A nanobody against a Bradyrhizobium carboxymuconolactone decarboxylase-like protein

The site on this Bradyrhizobium carboxymuconolactone decarboxylase-like domain-containing protein posed a problem of mixed chemistry. Its helices and loops set aromatic and aliphatic side chains among charged groups, so a binder had to cover greasy surface without stranding polar atoms away from water. All structures and binding effects described here were computed, not measured.

Target sequence: MRVEPLIPPYSAHVQAELDLLPKSWLPPFQHYGLLGRDPRLLRAYRLGSVAYLDPGHITLRQREVFLLRVTGRCQNGFEWTLRVHYFADDAGVTEAQLHASVHGSADDACWESGDRILIRLADELHDTATIGDALWDDMRPVFTDEAVLQLILLAGHYRTNAYISKGLRVPVESRVKRPFPVPL

Starting nanobody: DVQLVESGGGLVQAGGSLRLSCAASGFNFGFSTLYWGRQAPGKGREWVSGIRPLLGTTAYASSVKGRFTISRDNAKNTLYLQMNNLKPEDTALYYCVKQGPYTNRLDYIDLDYDYWGQGTQVTVSS

Numbering runs sequentially along each chain, not by an antibody scheme. Every swap was made in the nanobody, on the best design so far, called the working design.

Step 1. G30S in CDR1 was paired with Y102W in CDR3. The glycine had grazed target S24, while the tyrosine lay against target R61 and E112 and hydrogen-bonded to the latter. The double swap severely compromised predicted affinity. No reliable pose emerged, and this step alone could not apportion the blame.

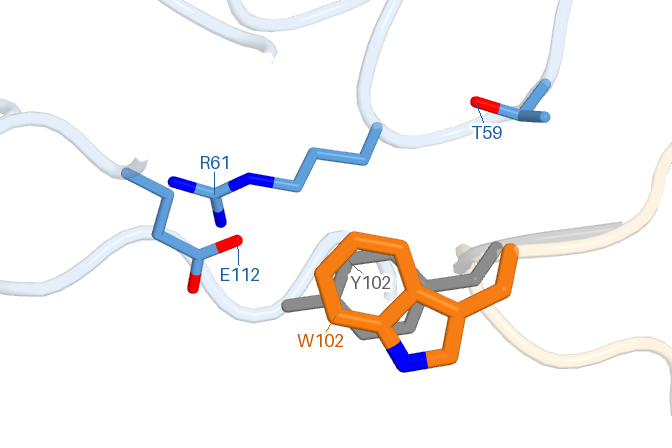
Y102W overlaid on the earlier pose near target T59, R61 and E112, with the old side chain gray, the new one orange and target residues blue. The close-ups each come from a single predicted structure, whose polar contacts are dashed; a bond that most other predictions lack is treated as absent in the text.

Step 2. R52E reversed the charge of a CDR2 arginine that formed a salt bridge with target D54. Predicted affinity fell far below that of the working design. The variant could not be placed with confidence, probably because an attraction had become a repulsion between carboxylates.

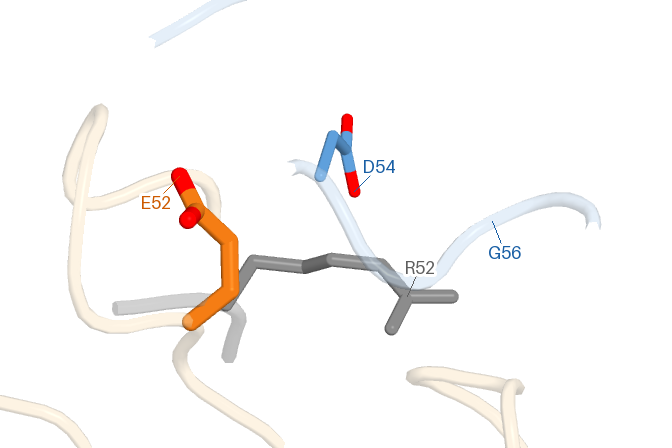
R52E beside target D54 and G56.

Step 3. P101Y replaced a CDR3 proline that rested on target A91 and used its main chain to hydrogen-bond with target T59 and R61. Predicted affinity was essentially unaltered, and proline stayed. The tyrosine kept those bonds and spread over target L60, R61, A91 and G92, suggesting that the backbone mattered more here than added bulk.

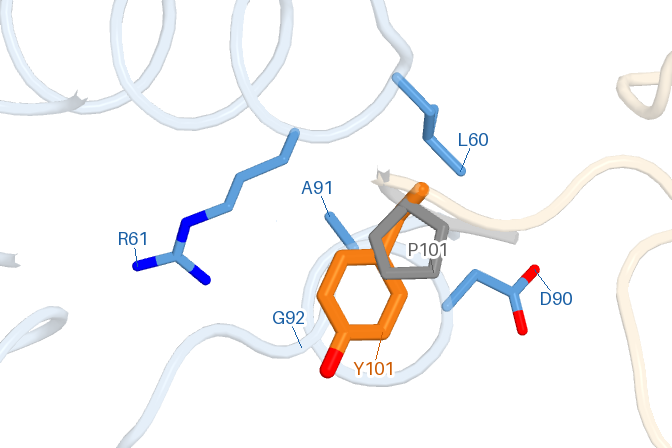
P101Y among target L60, R61, A91 and G92.

Step 4. Y102W alone enlarged the ring that met target R61 and E112. Under this swap, computed affinity went down. Tryptophan still leaned on R61 but lost E112, presumably because the indole could not stand in for the hydroxyl. The salt bridge from binder R52 to target D54 also disappeared, although binder K98 gained one with target D90.

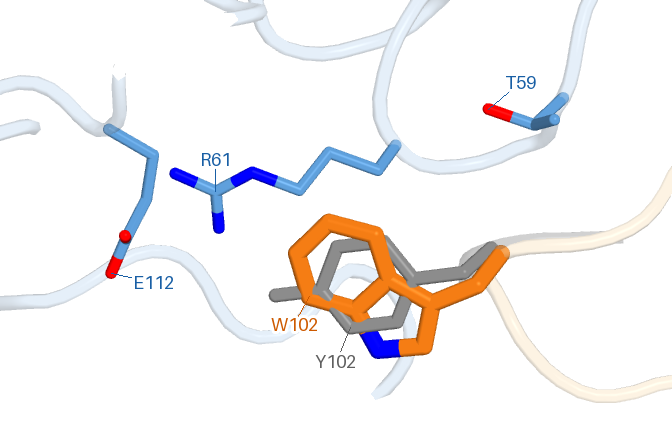
Y102W near target T59, R61 and E112.

Step 5. P101I put a branched side chain in place of the proline on target A91. It produced modelled binding about equivalent to the working design's and was not kept. Isoleucine touched target R61 and A91, and the main-chain bonds again survived. Binder R52 lost its salt bridge amid other shifts, so that pairing appeared dispensable in this setting.

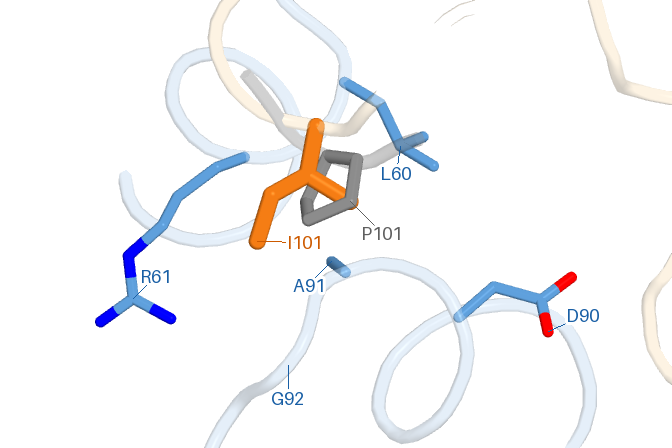
P101I near target L60, R61 and A91.

Step 6. N104D charged a CDR3 asparagine that hydrogen-bonded to the backbone of target H57 and lay against target I58 and T59. The swap spared predicted affinity but was not adopted. Aspartate kept the packing and lost the bond, which either contributed little or was offset by new contacts from binder L54 and L55 to target D54.

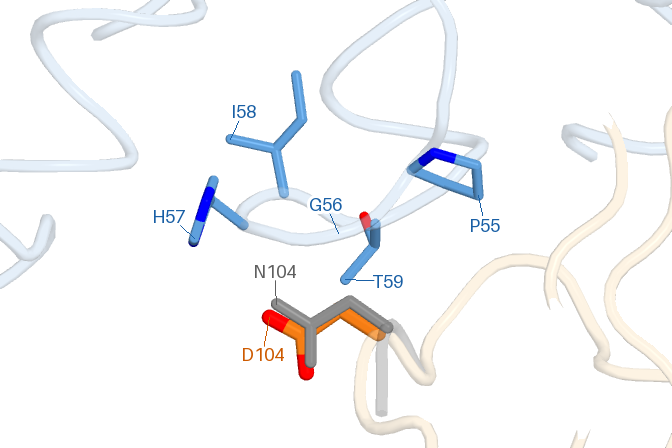
N104D along target H57, I58 and T59.

Step 7. Y102E substituted an acid for the tyrosine bonded to target E112. Expected affinity decreased relative to the working design. The ring's packing on target R61 was gone, and the new carboxylate sat close to E112, where like charges probably repelled.

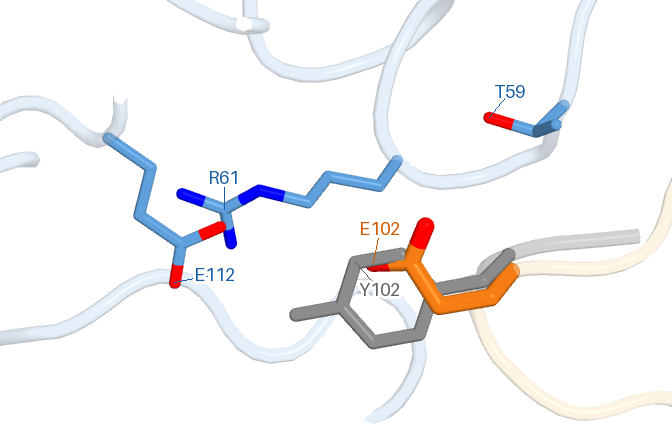
Y102E with target T59, R61 and E112.

Step 8. N104H exchanged the asparagine beside target H57, I58 and T59 for an imidazole. Predicted affinity improved, and this became the working design. Histidine hydrogen-bonded to the backbone of target G56 and lay along the loop from G56 to T59, a broader fit that plausibly explained the gain. The main chain of binder N28 also picked up a bond to target D90.

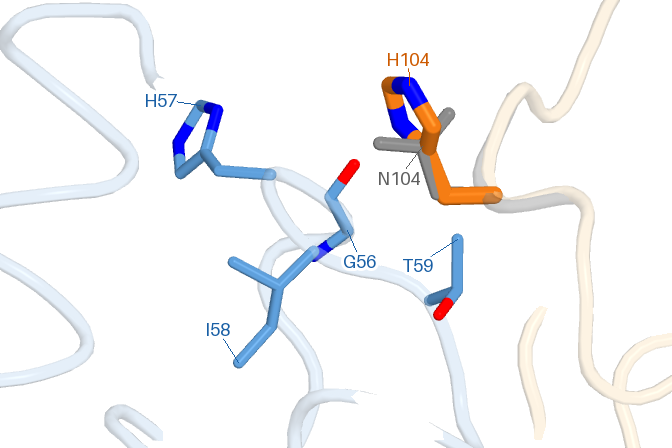
N104H along target G56, H57, I58 and T59.

Step 9. F31E replaced a CDR1 phenylalanine nestled among target S24, W25, Y86 and F87. Under this swap, predicted affinity dropped steeply. No dependable pose remained, likely because a carboxylate is costly to strip of water and repays little in an aromatic pocket.

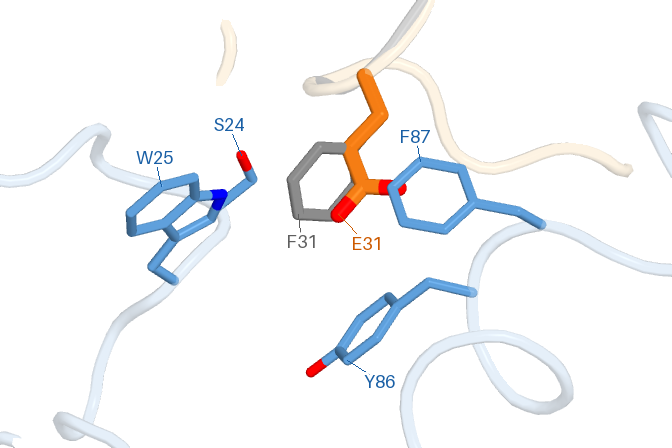
F31E overlaid on the earlier pose among target S24, W25, Y86 and F87.

Step 10. Y102N offered a short amide where tyrosine had spanned target R61 and E112. Compared with the working design, it produced looser modelled binding. Asparagine only brushed target T59 and R61, so polarity without reach was apparently insufficient.

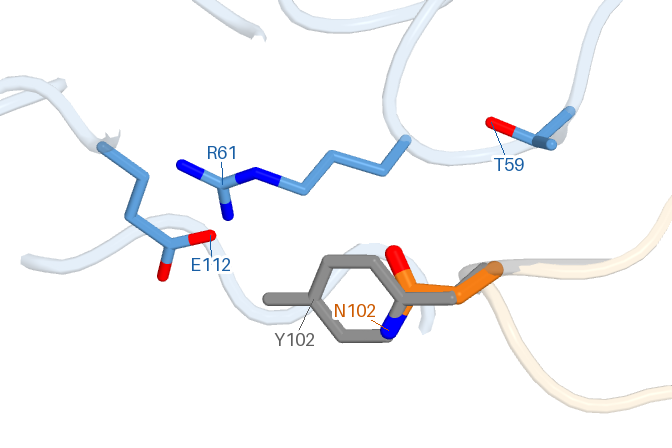
Y102N near target T59, R61 and E112.

Step 11. Y102R came with T103V in CDR3, changing both the tyrosine at target R61 and E112 and a threonine that skimmed target T59 and L60. Together they left predicted affinity about level, and neither was retained. Arginine formed a salt bridge with E112, perhaps offset by its nearness to R61, while valine scarcely touched T59. Their separate effects remained unresolved.

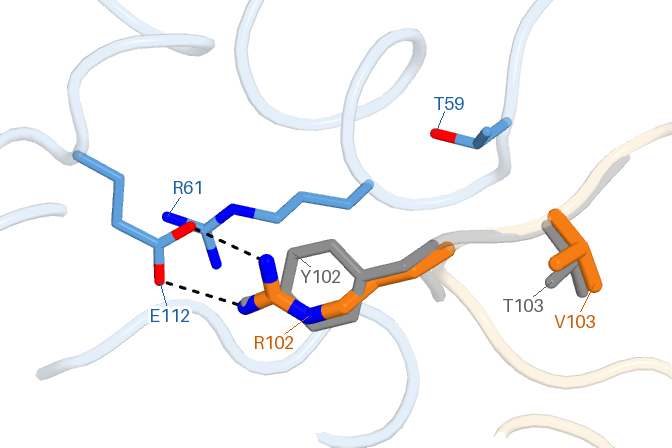
Y102R and T103V near target T59, R61 and E112.

Step 12. P53T in CDR2 and P101E removed prolines resting on target D54 and A91, respectively. The variant's computed affinity decreased sharply. It had no trustworthy pose. Glutamate may have been unwelcome near target D90, or CDR2 may have needed its rigid proline, but neither idea was tested separately.

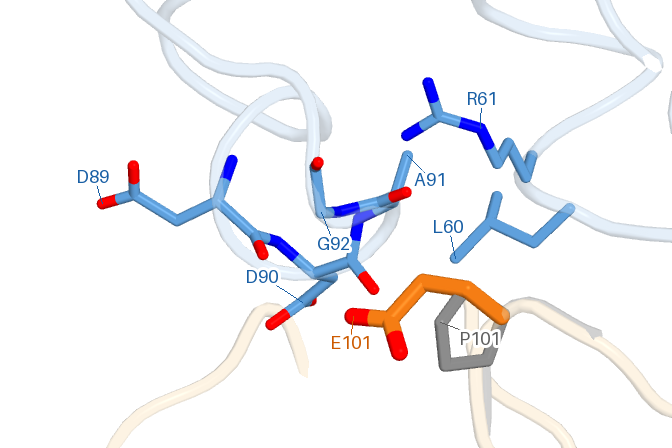
P101E overlaid on the earlier pose near target R61, D89, D90 and A91.

Step 13. S32H lengthened a CDR1 serine that hardly reached target D90. Predicted affinity improved, and the swap joined N104H in the working design. Histidine both packed against D90 and hydrogen-bonded to it, which seemingly outweighed the loss of binder N28's main-chain bond to the same aspartate.

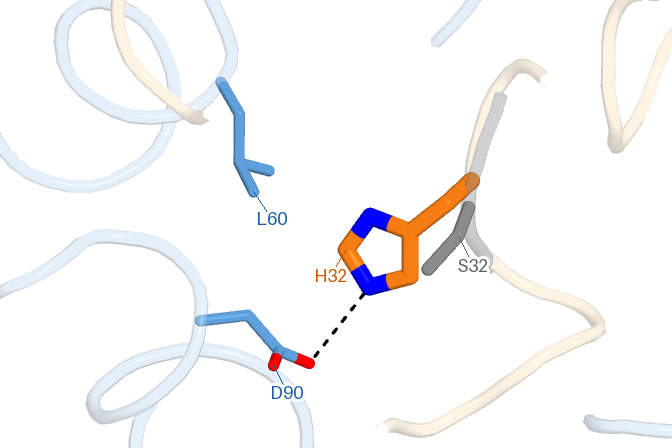
S32H beside target L60 and D90.

Step 14. T103E placed an acid where threonine had only glancing contact with target T59 and L60. With this change, expected affinity went down. Glutamate touched those residues just as lightly, and the contacts did not explain the loss.

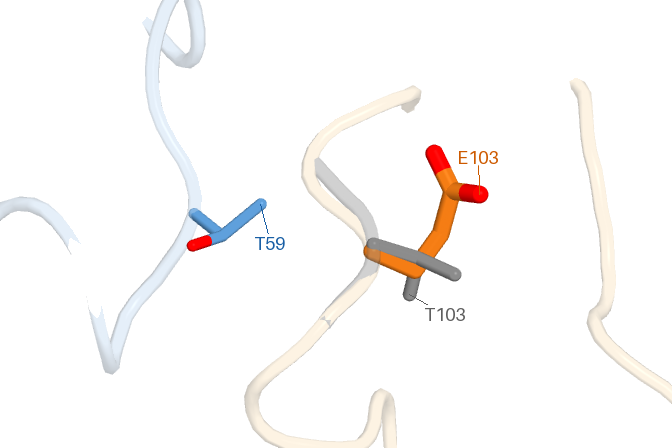
T103E beside target T59.

Step 15. T103G removed that same side chain from the edge of target T59 and L60. It produced looser predicted binding than the working design. Binder Y102 lost its packing on target E112, and binder H104 its bond to target G56. Since valine had been tolerated alongside Y102R, a small branched residue may have helped shape CDR3.

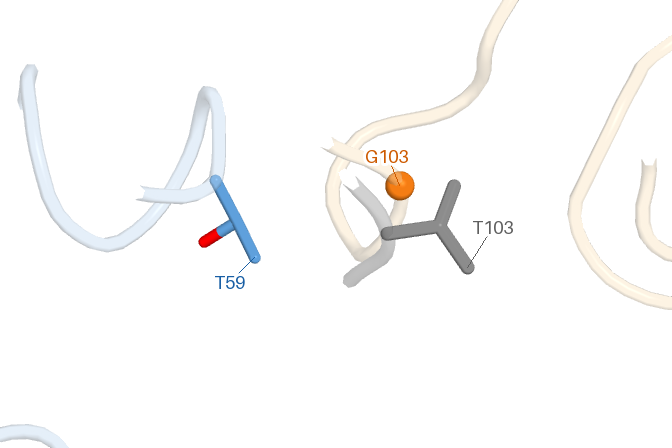
T103G beside target T59.

Step 16. N28D in CDR1 accompanied T103V. The asparagine had hydrogen-bonded to the backbone of target Y86, and the threonine had skirted target T59 and L60. The pair greatly compromised predicted affinity. No credible pose was found. Step 11 made aspartate the likelier culprit, since it lacks an amide donor and would sit near target D90, but it was never tried alone.

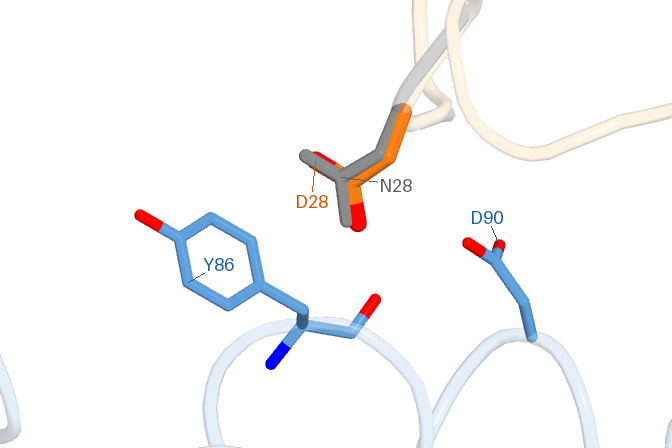
N28D overlaid on the earlier pose near target Y86 and D90.

Step 17. F31L was combined with Q99R in CDR3. The phenylalanine had packed among target S24, W25, Y86 and F87, whereas the glutamine had no lasting target contact. Predicted affinity increased over the working design, and both swaps were kept. Leucine settled against target P22, W25, Y86 and F87, arginine found no steady partner, and binder K98 formed a salt bridge with target D90. Meanwhile, binder N28 and H104 lost their bonds to the target backbone, and binder Y102 its packing on target E112. A better pocket fit or added positive charge could have helped, but neither swap could be credited alone.

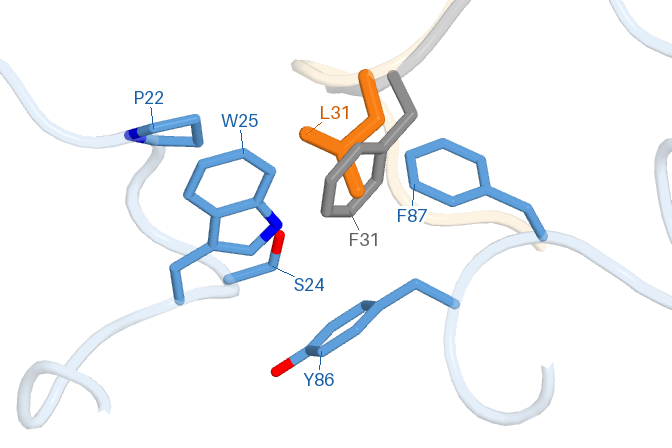
F31L among target P22, S24, W25, Y86 and F87.

The best design overall carried F31L, S32H, Q99R and N104H. Its modelled interface was confident, and its predicted binding was far better than that of the start.

Final nanobody: DVQLVESGGGLVQAGGSLRLSCAASGFNFGLHTLYWGRQAPGKGREWVSGIRPLLGTTAYASSVKGRFTISRDNAKNTLYLQMNNLKPEDTALYYCVKRGPYTHRLDYIDLDYDYWGQGTQVTVSS

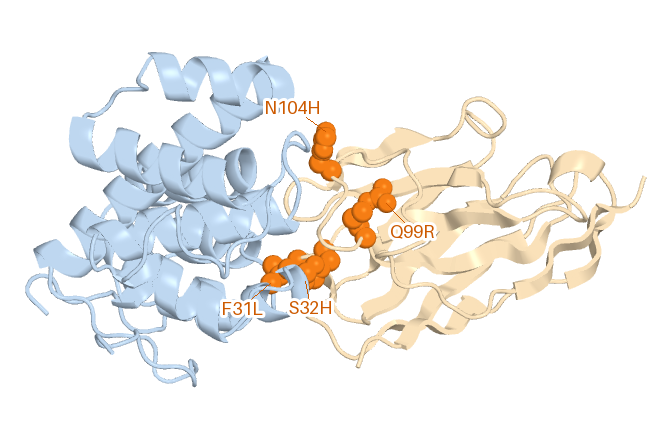
The final complex, with the target pale blue, the binder pale orange and side chains that differ from the start as orange spheres.

The predictions favored a hydrophobic side chain at binder position 31, leucine or phenylalanine, in the pocket lined by target W25, Y86 and F87. Binder L54 and L55 supplied further nonpolar cover over target P22, V50, A51 and L53. The target's acids suited donors or cations: binder R52 at D54, binder H32 and K98 at D90, and at E112 a long donor at position 102, with tyrosine the best supported. Along the target loop from G56 to T59 and on to R61, the models preferred histidine at binder position 104, threonine at 103, and main-chain hydrogen bonds from 101, where proline, isoleucine and tyrosine all served.

Above all, the predictions argued against misplaced negative charge. Glutamate lowered computed affinity at binder positions 31, 52, 102 and 103, and acids at 28 and 101 remained suspect, although aspartate was tolerated at 104. They also disfavored glycine at 103 and any side chain at 102 unable to hydrogen-bond or pair with target E112.